# Side-chain replacements in a minibinder against a DUF4189 domain-containing protein

The target was a DUF4189 domain-containing protein from Alphaproteobacteria.

Target sequence: MLRILQTAIVSMALLAGTAMAQSAPQYWVTYAHDTKTGAWGLGWGKTDRQATINDALSRCAKPGCKSGDVTLARCIAAAQGTQGGPWFAAGNDANTAQGHAMRFCRNGGAGSTCEVQAVRCGG

Starting binder sequence: QKITTYKVDNKEELKELLDELVADGGNKYTPKSVEQEEGIYYVLLELNDGEYFIKFDTKTKEAKSRKI

No experimental data underlie the structures or binding outcomes described here; all are predictions.

## 1. Q36->E

With Q36->E, the predicted association of the binder with the target deteriorated. In binder strand 2, Q36 had hydrogen-bonded to the backbone of target P86 and rested against target W87. The mutant could not be placed reliably, possibly because a negative charge suited this stretch of backbone poorly. The starting design remained the template.

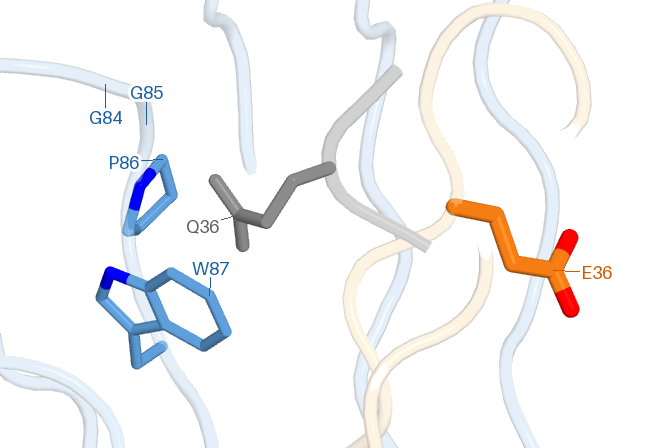
Q36->E overlaid on the earlier pose near target G85, P86 and W87, with the old side chain gray, the new one orange and target residues blue. The close-ups each come from a single predicted structure, whose polar contacts are dashed; some don't hold up in repeat predictions, and the text doesn't count them.

## 2. V22->A

When V22->A was made, predicted recognition of the target improved. Neither residue at this helix 1 position touched the target consistently, so the effect was presumably indirect. The pose shifted: binder E35 gained a backbone hydrogen bond to target H33 and a salt bridge with target K66, while binder E46 gained a hydrogen bond to target H100. This mutant became the template.

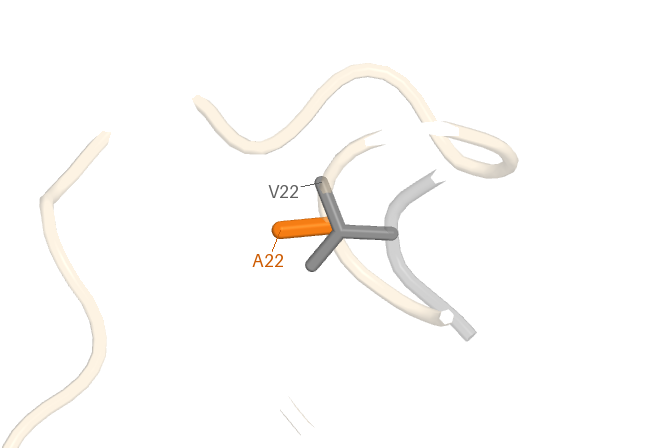
V22->A, with no target residue near enough to be drawn.

## 3. V34->L

V34->L was examined next, and it diminished modelled binding. In strand 2, valine had lain against target Y31, F88 and F104; leucine exchanged F104 for target A89. As the binder shifted, its E35 replaced its S33 in bonding to target Y31 and lost target H33 and K66. The longer side chain may have fitted poorly among the aromatic rings, and it was not retained.

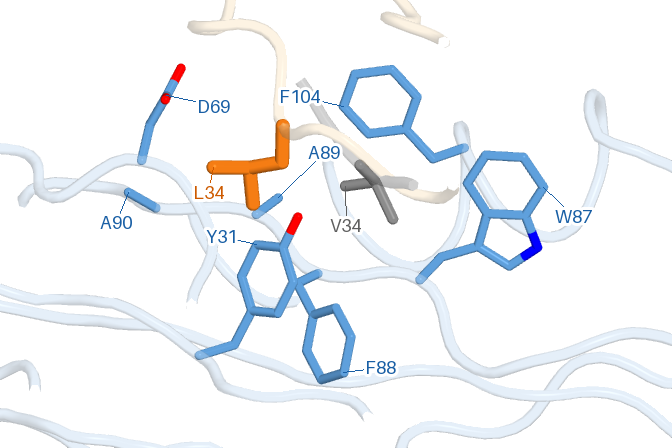
V34->L among target Y31, F88, A89 and F104.

## 4. E35->G

The consequence of E35->G was greatly weakened predicted binding. This strand 2 position lost its backbone hydrogen bond to target H33 and its salt bridge with target K66, bonding instead to target Y31. The pose moved, and despite new contacts elsewhere, binder S33 and V34 both lost target Y31. Glycine's flexibility may have loosened the strand. The template was unchanged.

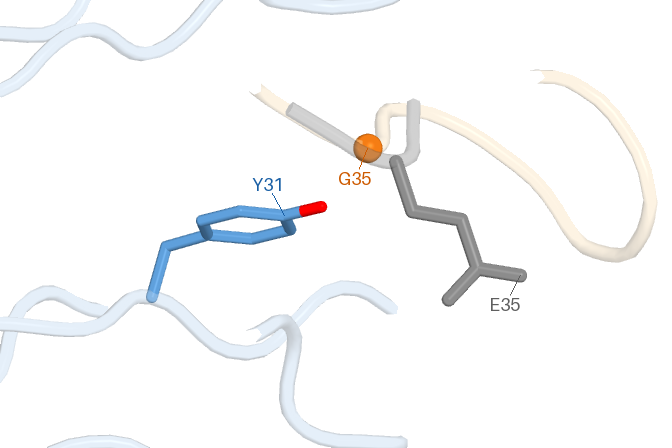
E35->G near target Y31, with the old binder overlaid on the new pose.

## 5. Y29->L

With Y29->L, computed association worsened. Leucine kept this loop position's contact with target H100, but binder V34 lost target Y31, and binder E35 lost its links to target H33 and K66. The cost therefore seemed to arise along strand 2, although the local contacts did not explain how. Y29 was retained.

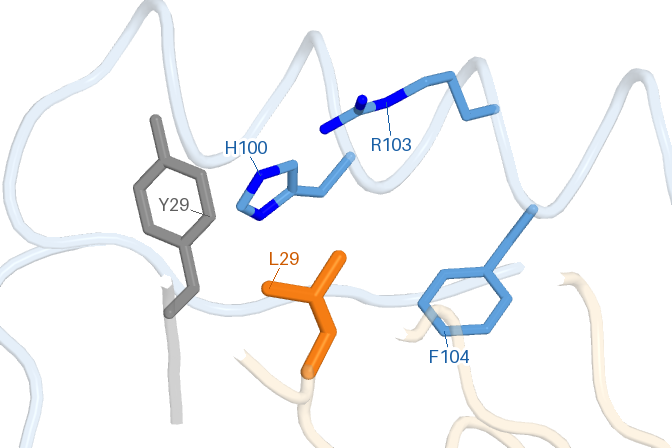
Y29->L near target H100, R103 and F104, with the old binder overlaid on the new pose.

## 6. Q36->L, F53->Y and I68->Y

When Q36->L, F53->Y and I68->Y were made together, predicted recognition deteriorated sharply. In the template, Q36 had engaged target G85, P86 and W87; F53, in strand 4, had met target W87, F104, N107 and G108; and the terminal I68 had touched target N107. No dependable binding arrangement emerged for the mutant, and the loss could not be assigned to any single replacement. None was kept.

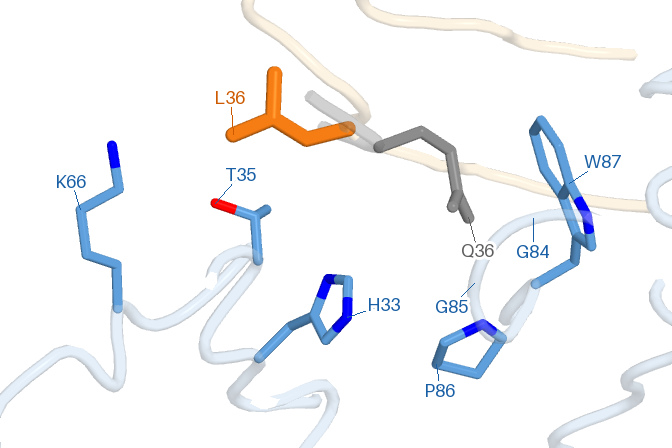
Q36->L overlaid on the earlier pose near target G85, P86 and W87.

## 7. K32->I, S33->I and V34->Q

K32->I, S33->I and V34->Q were examined together, and they greatly enhanced predicted binding. The binder's loop residue K32 had only grazed the target, whereas I32 settled against target Y31, I76, F88, A89 and A90. This largely nonpolar patch plausibly suited isoleucine better than charged lysine. Binder I33 preserved the backbone hydrogen bond to target Y31.

Binder Q34 stayed against target Y31 and F88, lost target F104 and hydrogen-bonded to the backbone of target P86 and F88. Elsewhere, binder K15 gained a salt bridge with target D69, while binder E35 lost its bond to target H33. The individual contributions were not separated by this mutant, which became the template.

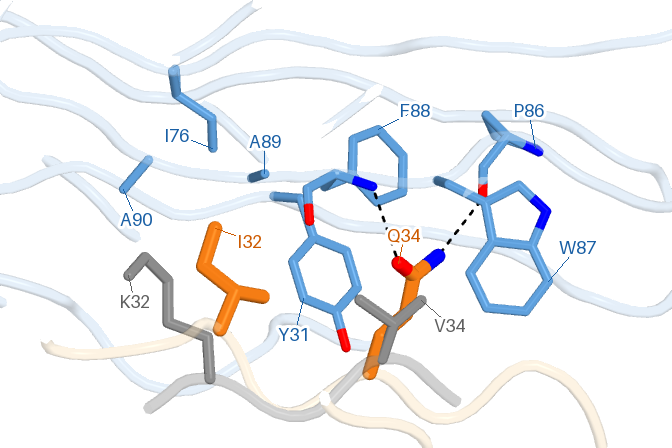
K32->I and V34->Q beside target Y31, I76, P86, F88, A89 and A90.

## 8. F53->T

F53->T resulted in much weaker modelled binding. The phenyl ring had extended from strand 4 to cover F104, N107 and G108 on a target helix, whereas threonine scarcely reached N107. Binder R66 also lost its hydrogen bond to the backbone of target N107. A small, polar side chain was apparently unable to fill this space, and F53 stayed.

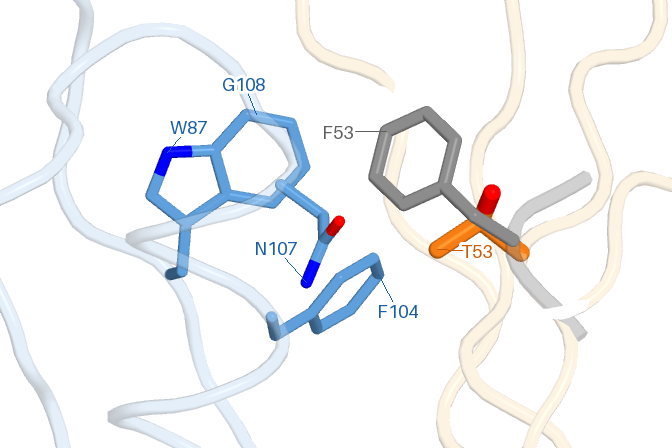
F53->T facing target W87, F104, N107 and G108.

## 9. Q34->V

With Q34->V, predicted association improved. The restored valine gave up glutamine's hydrogen bonds and its contact with target Y31, but lay against target F88 and F104. Further along strand 2, binder E35 regained its backbone bond to target H33, and binder Q36 bonded to the backbone of target G85. A compact residue probably let the strand sit better. The reversion also implied that the gain in mutant 7 came from K32->I, S33->I or both. This mutant became the template.

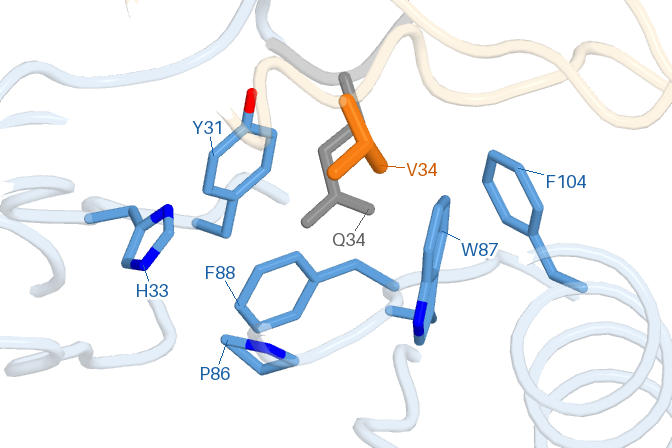
Q34->V among target Y31, P86, F88 and F104.

## 10. Q36->P

When Q36->P was made, computed recognition continued essentially unaltered. Proline remained against target G85 and W87 without glutamine's hydrogen bonds to the target backbone. Binder E35 lost its bond to target H33, but binder V34 added contacts with target Y31 and W87, and binder L44 with target H100, perhaps in compensation. The glutamine's bonds thus seemed dispensable here. The template was unchanged.

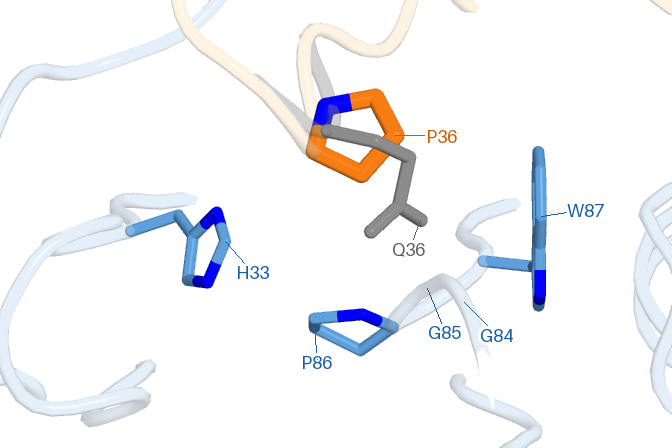
Q36->P beside target G85, P86 and W87.

## 11. K15->R

K15->R was examined, and predicted binding was little affected. Both side chains formed a salt bridge from binder helix 1 to target D69, consistent with their shared positive charge. The template kept lysine.

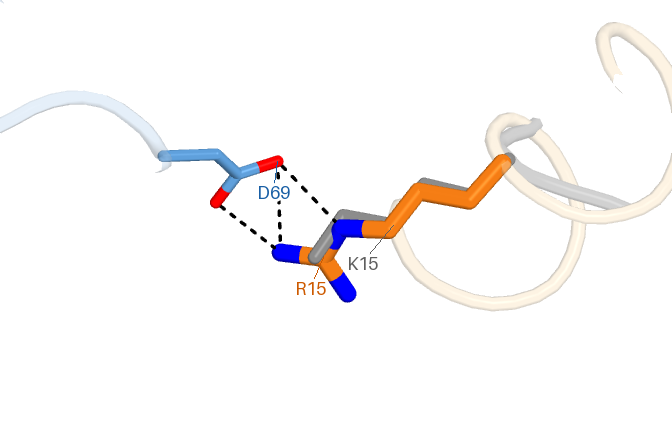
K15->R opposite target D69.

## 12. V34->N

The consequence of V34->N was preserved binding in the model. Asparagine maintained contact with target F88 and F104 and added a hydrogen bond to the F88 backbone. However, binder I32 lost target F88 and binder Q36 lost target G85, so gains and losses may have cancelled. Alongside the leucine and glutamine results, this suggested that size mattered more than polarity at position 34. Valine was retained.

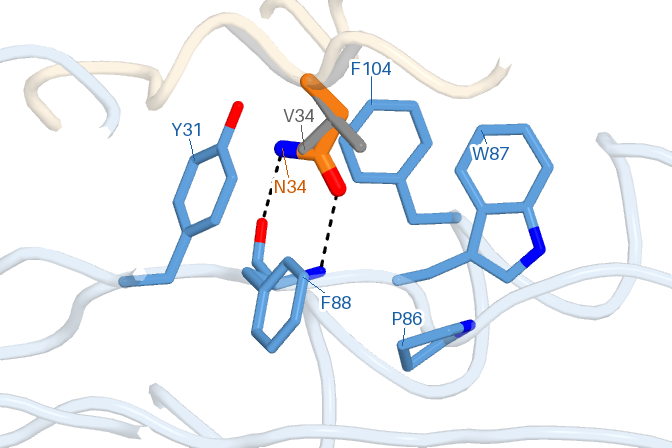
V34->N among target Y31, W87, F88 and F104.

## 13. Y29->V

With Y29->V, predicted association seemed to hold. Tyrosine had leaned on target H100, whereas the shorter valine only brushed target N92. The loop's contact with H100 apparently contributed little in this template, which was left as it was.

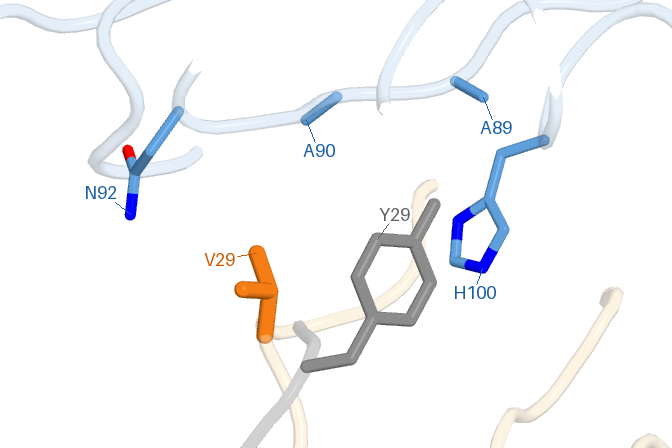
Y29->V near target N92 and H100.

## 14. F53->L

When F53->L was made, modelled recognition stayed about the same. Leucine still reached target F104 and N107, although not G108. Set against the threonine result, this suggested that the position needed nonpolar bulk but not necessarily an aromatic ring. The replacement was not carried forward.

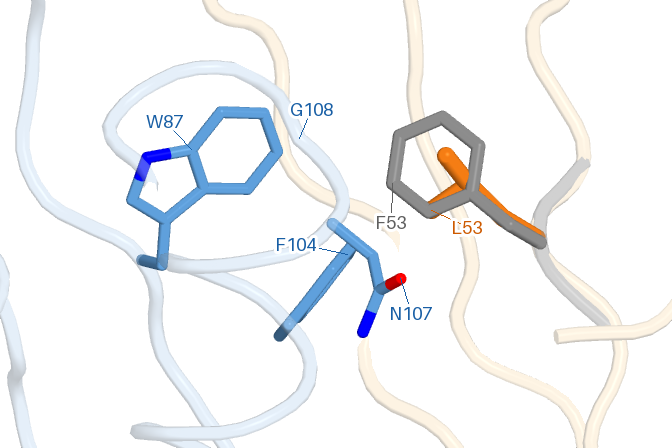
F53->L facing target F104, N107 and G108.

## 15. E51->P

E51->P was examined and had no clear effect on predicted binding. In strand 4, proline kept touching target R103 but could not reproduce glutamate's salt bridge. Binder E46 formed one with R103 instead, which may have covered the loss. The template retained E51.

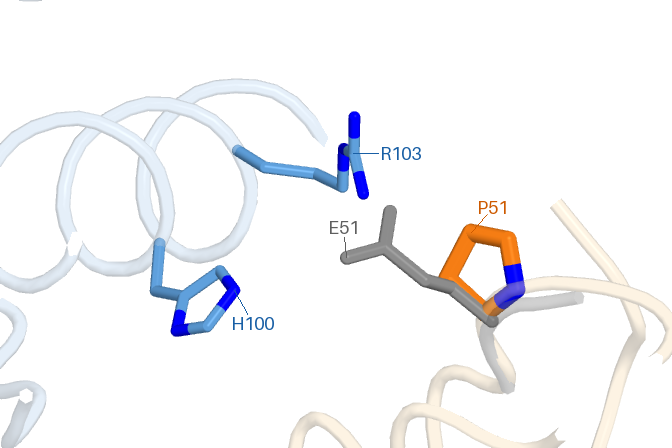
E51->P near target H100 and R103.

## 16. I32->M, E37->Y and Y42->S

Together, I32->M, E37->Y and Y42->S led to weakened computed binding. Binder M32 met the same target patch as isoleucine, position 37 remained at the fringe near target T35, and S42 in strand 3 still touched target W87 and F104. Among other changes, binder E35 lost its backbone bond to target Y31. Serine may have covered the aromatic rings less fully than tyrosine, but no replacement was tested alone. None was kept.

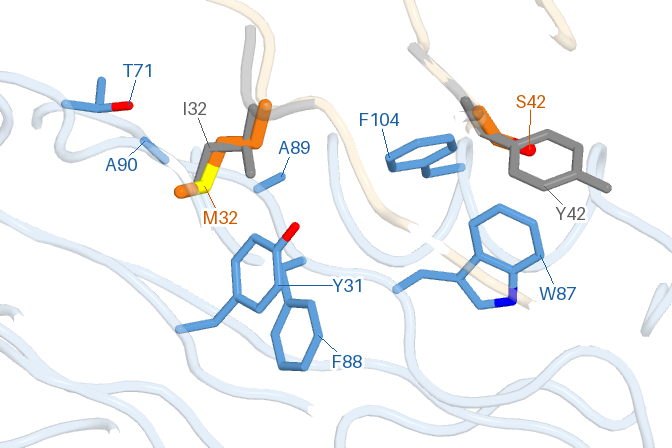
I32->M and Y42->S among target Y31, W87, F88, A89, A90 and F104.

## 17. Y29->T

With Y29->T, predicted association was largely maintained. Threonine made only glancing contact with target T96 and H100, in place of tyrosine's firmer contact with H100. Like valine, it indicated a tolerant loop position; the loss with leucine had occurred on an earlier template. Y29 remained.

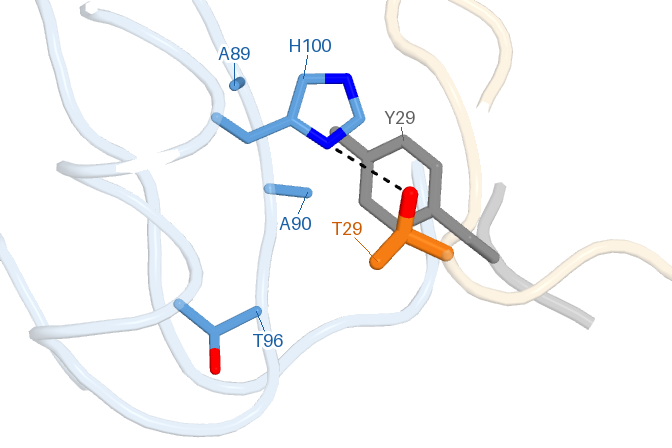
Y29->T near target T96 and H100.

## 18. E35->M

When E35->M was made, predicted recognition continued much as before. Methionine preserved the backbone hydrogen bonds to target Y31 and H33, and in this template glutamate had no salt bridge to lose. Compared with glycine, the result suggested that support for the strand conformation mattered more than charge. The template was unchanged.

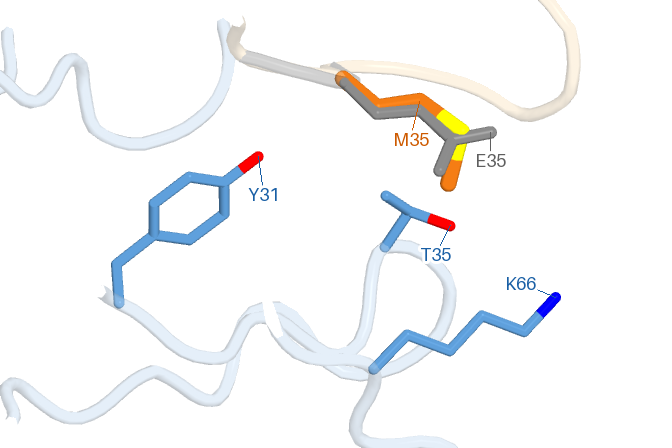
E35->M near target Y31, T35 and K66.

## The best design and what the predictions favored

The best design was mutant 9, which differed from the start by V22->A, K32->I and S33->I. It was predicted to bind far better than the starting design, with a confidently modelled interface.

Final binder sequence: QKITTYKVDNKEELKELLDELAADGGNKYTPIIVEQEEGIYYVLLELNDGEYFIKFDTKTKEAKSRKI

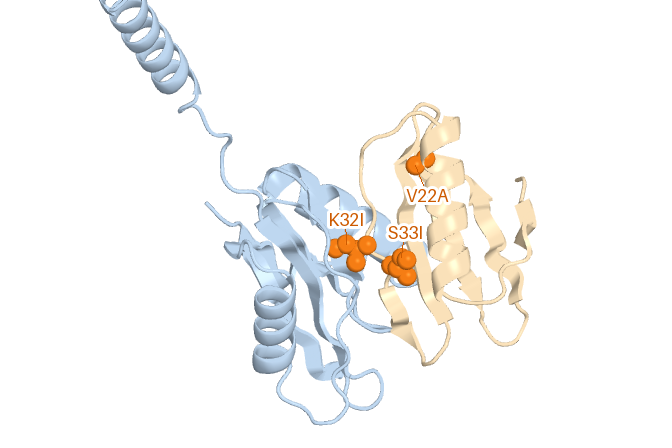
The final complex, with the target pale blue, the binder pale orange and side chains that differ from the start shown as orange spheres.

The predictions favored an interface built around binder positions 32 to 36. Nonpolar I32 covered the patch formed by target Y31, I76, F88, A89 and A90, although its benefit was never separated from that of I33. The backbones of binder residues 33 and 35 bonded to target Y31, and that of 35 also to target H33, with glutamate or methionine serving equally at 35. Position 34 did best with a compact valine or asparagine against target F88 and F104, and position 36 accepted glutamine or proline beside target W87.

Against the target helix, the predictions favored a bulky nonpolar residue, phenylalanine or leucine, at binder position 53, with binder Y42 and L44 also covering target F104. Complementary charges bordered these contacts: binder K11 and K15 faced target D69, and a binder glutamate faced target R103. Away from the interface, alanine was preferred to valine at position 22.

The single replacements to avoid, on the templates where they were modelled, were above all glycine at binder position 35 and threonine at 53, followed by leucine or glutamine at 34, glutamate at 36 and leucine at 29.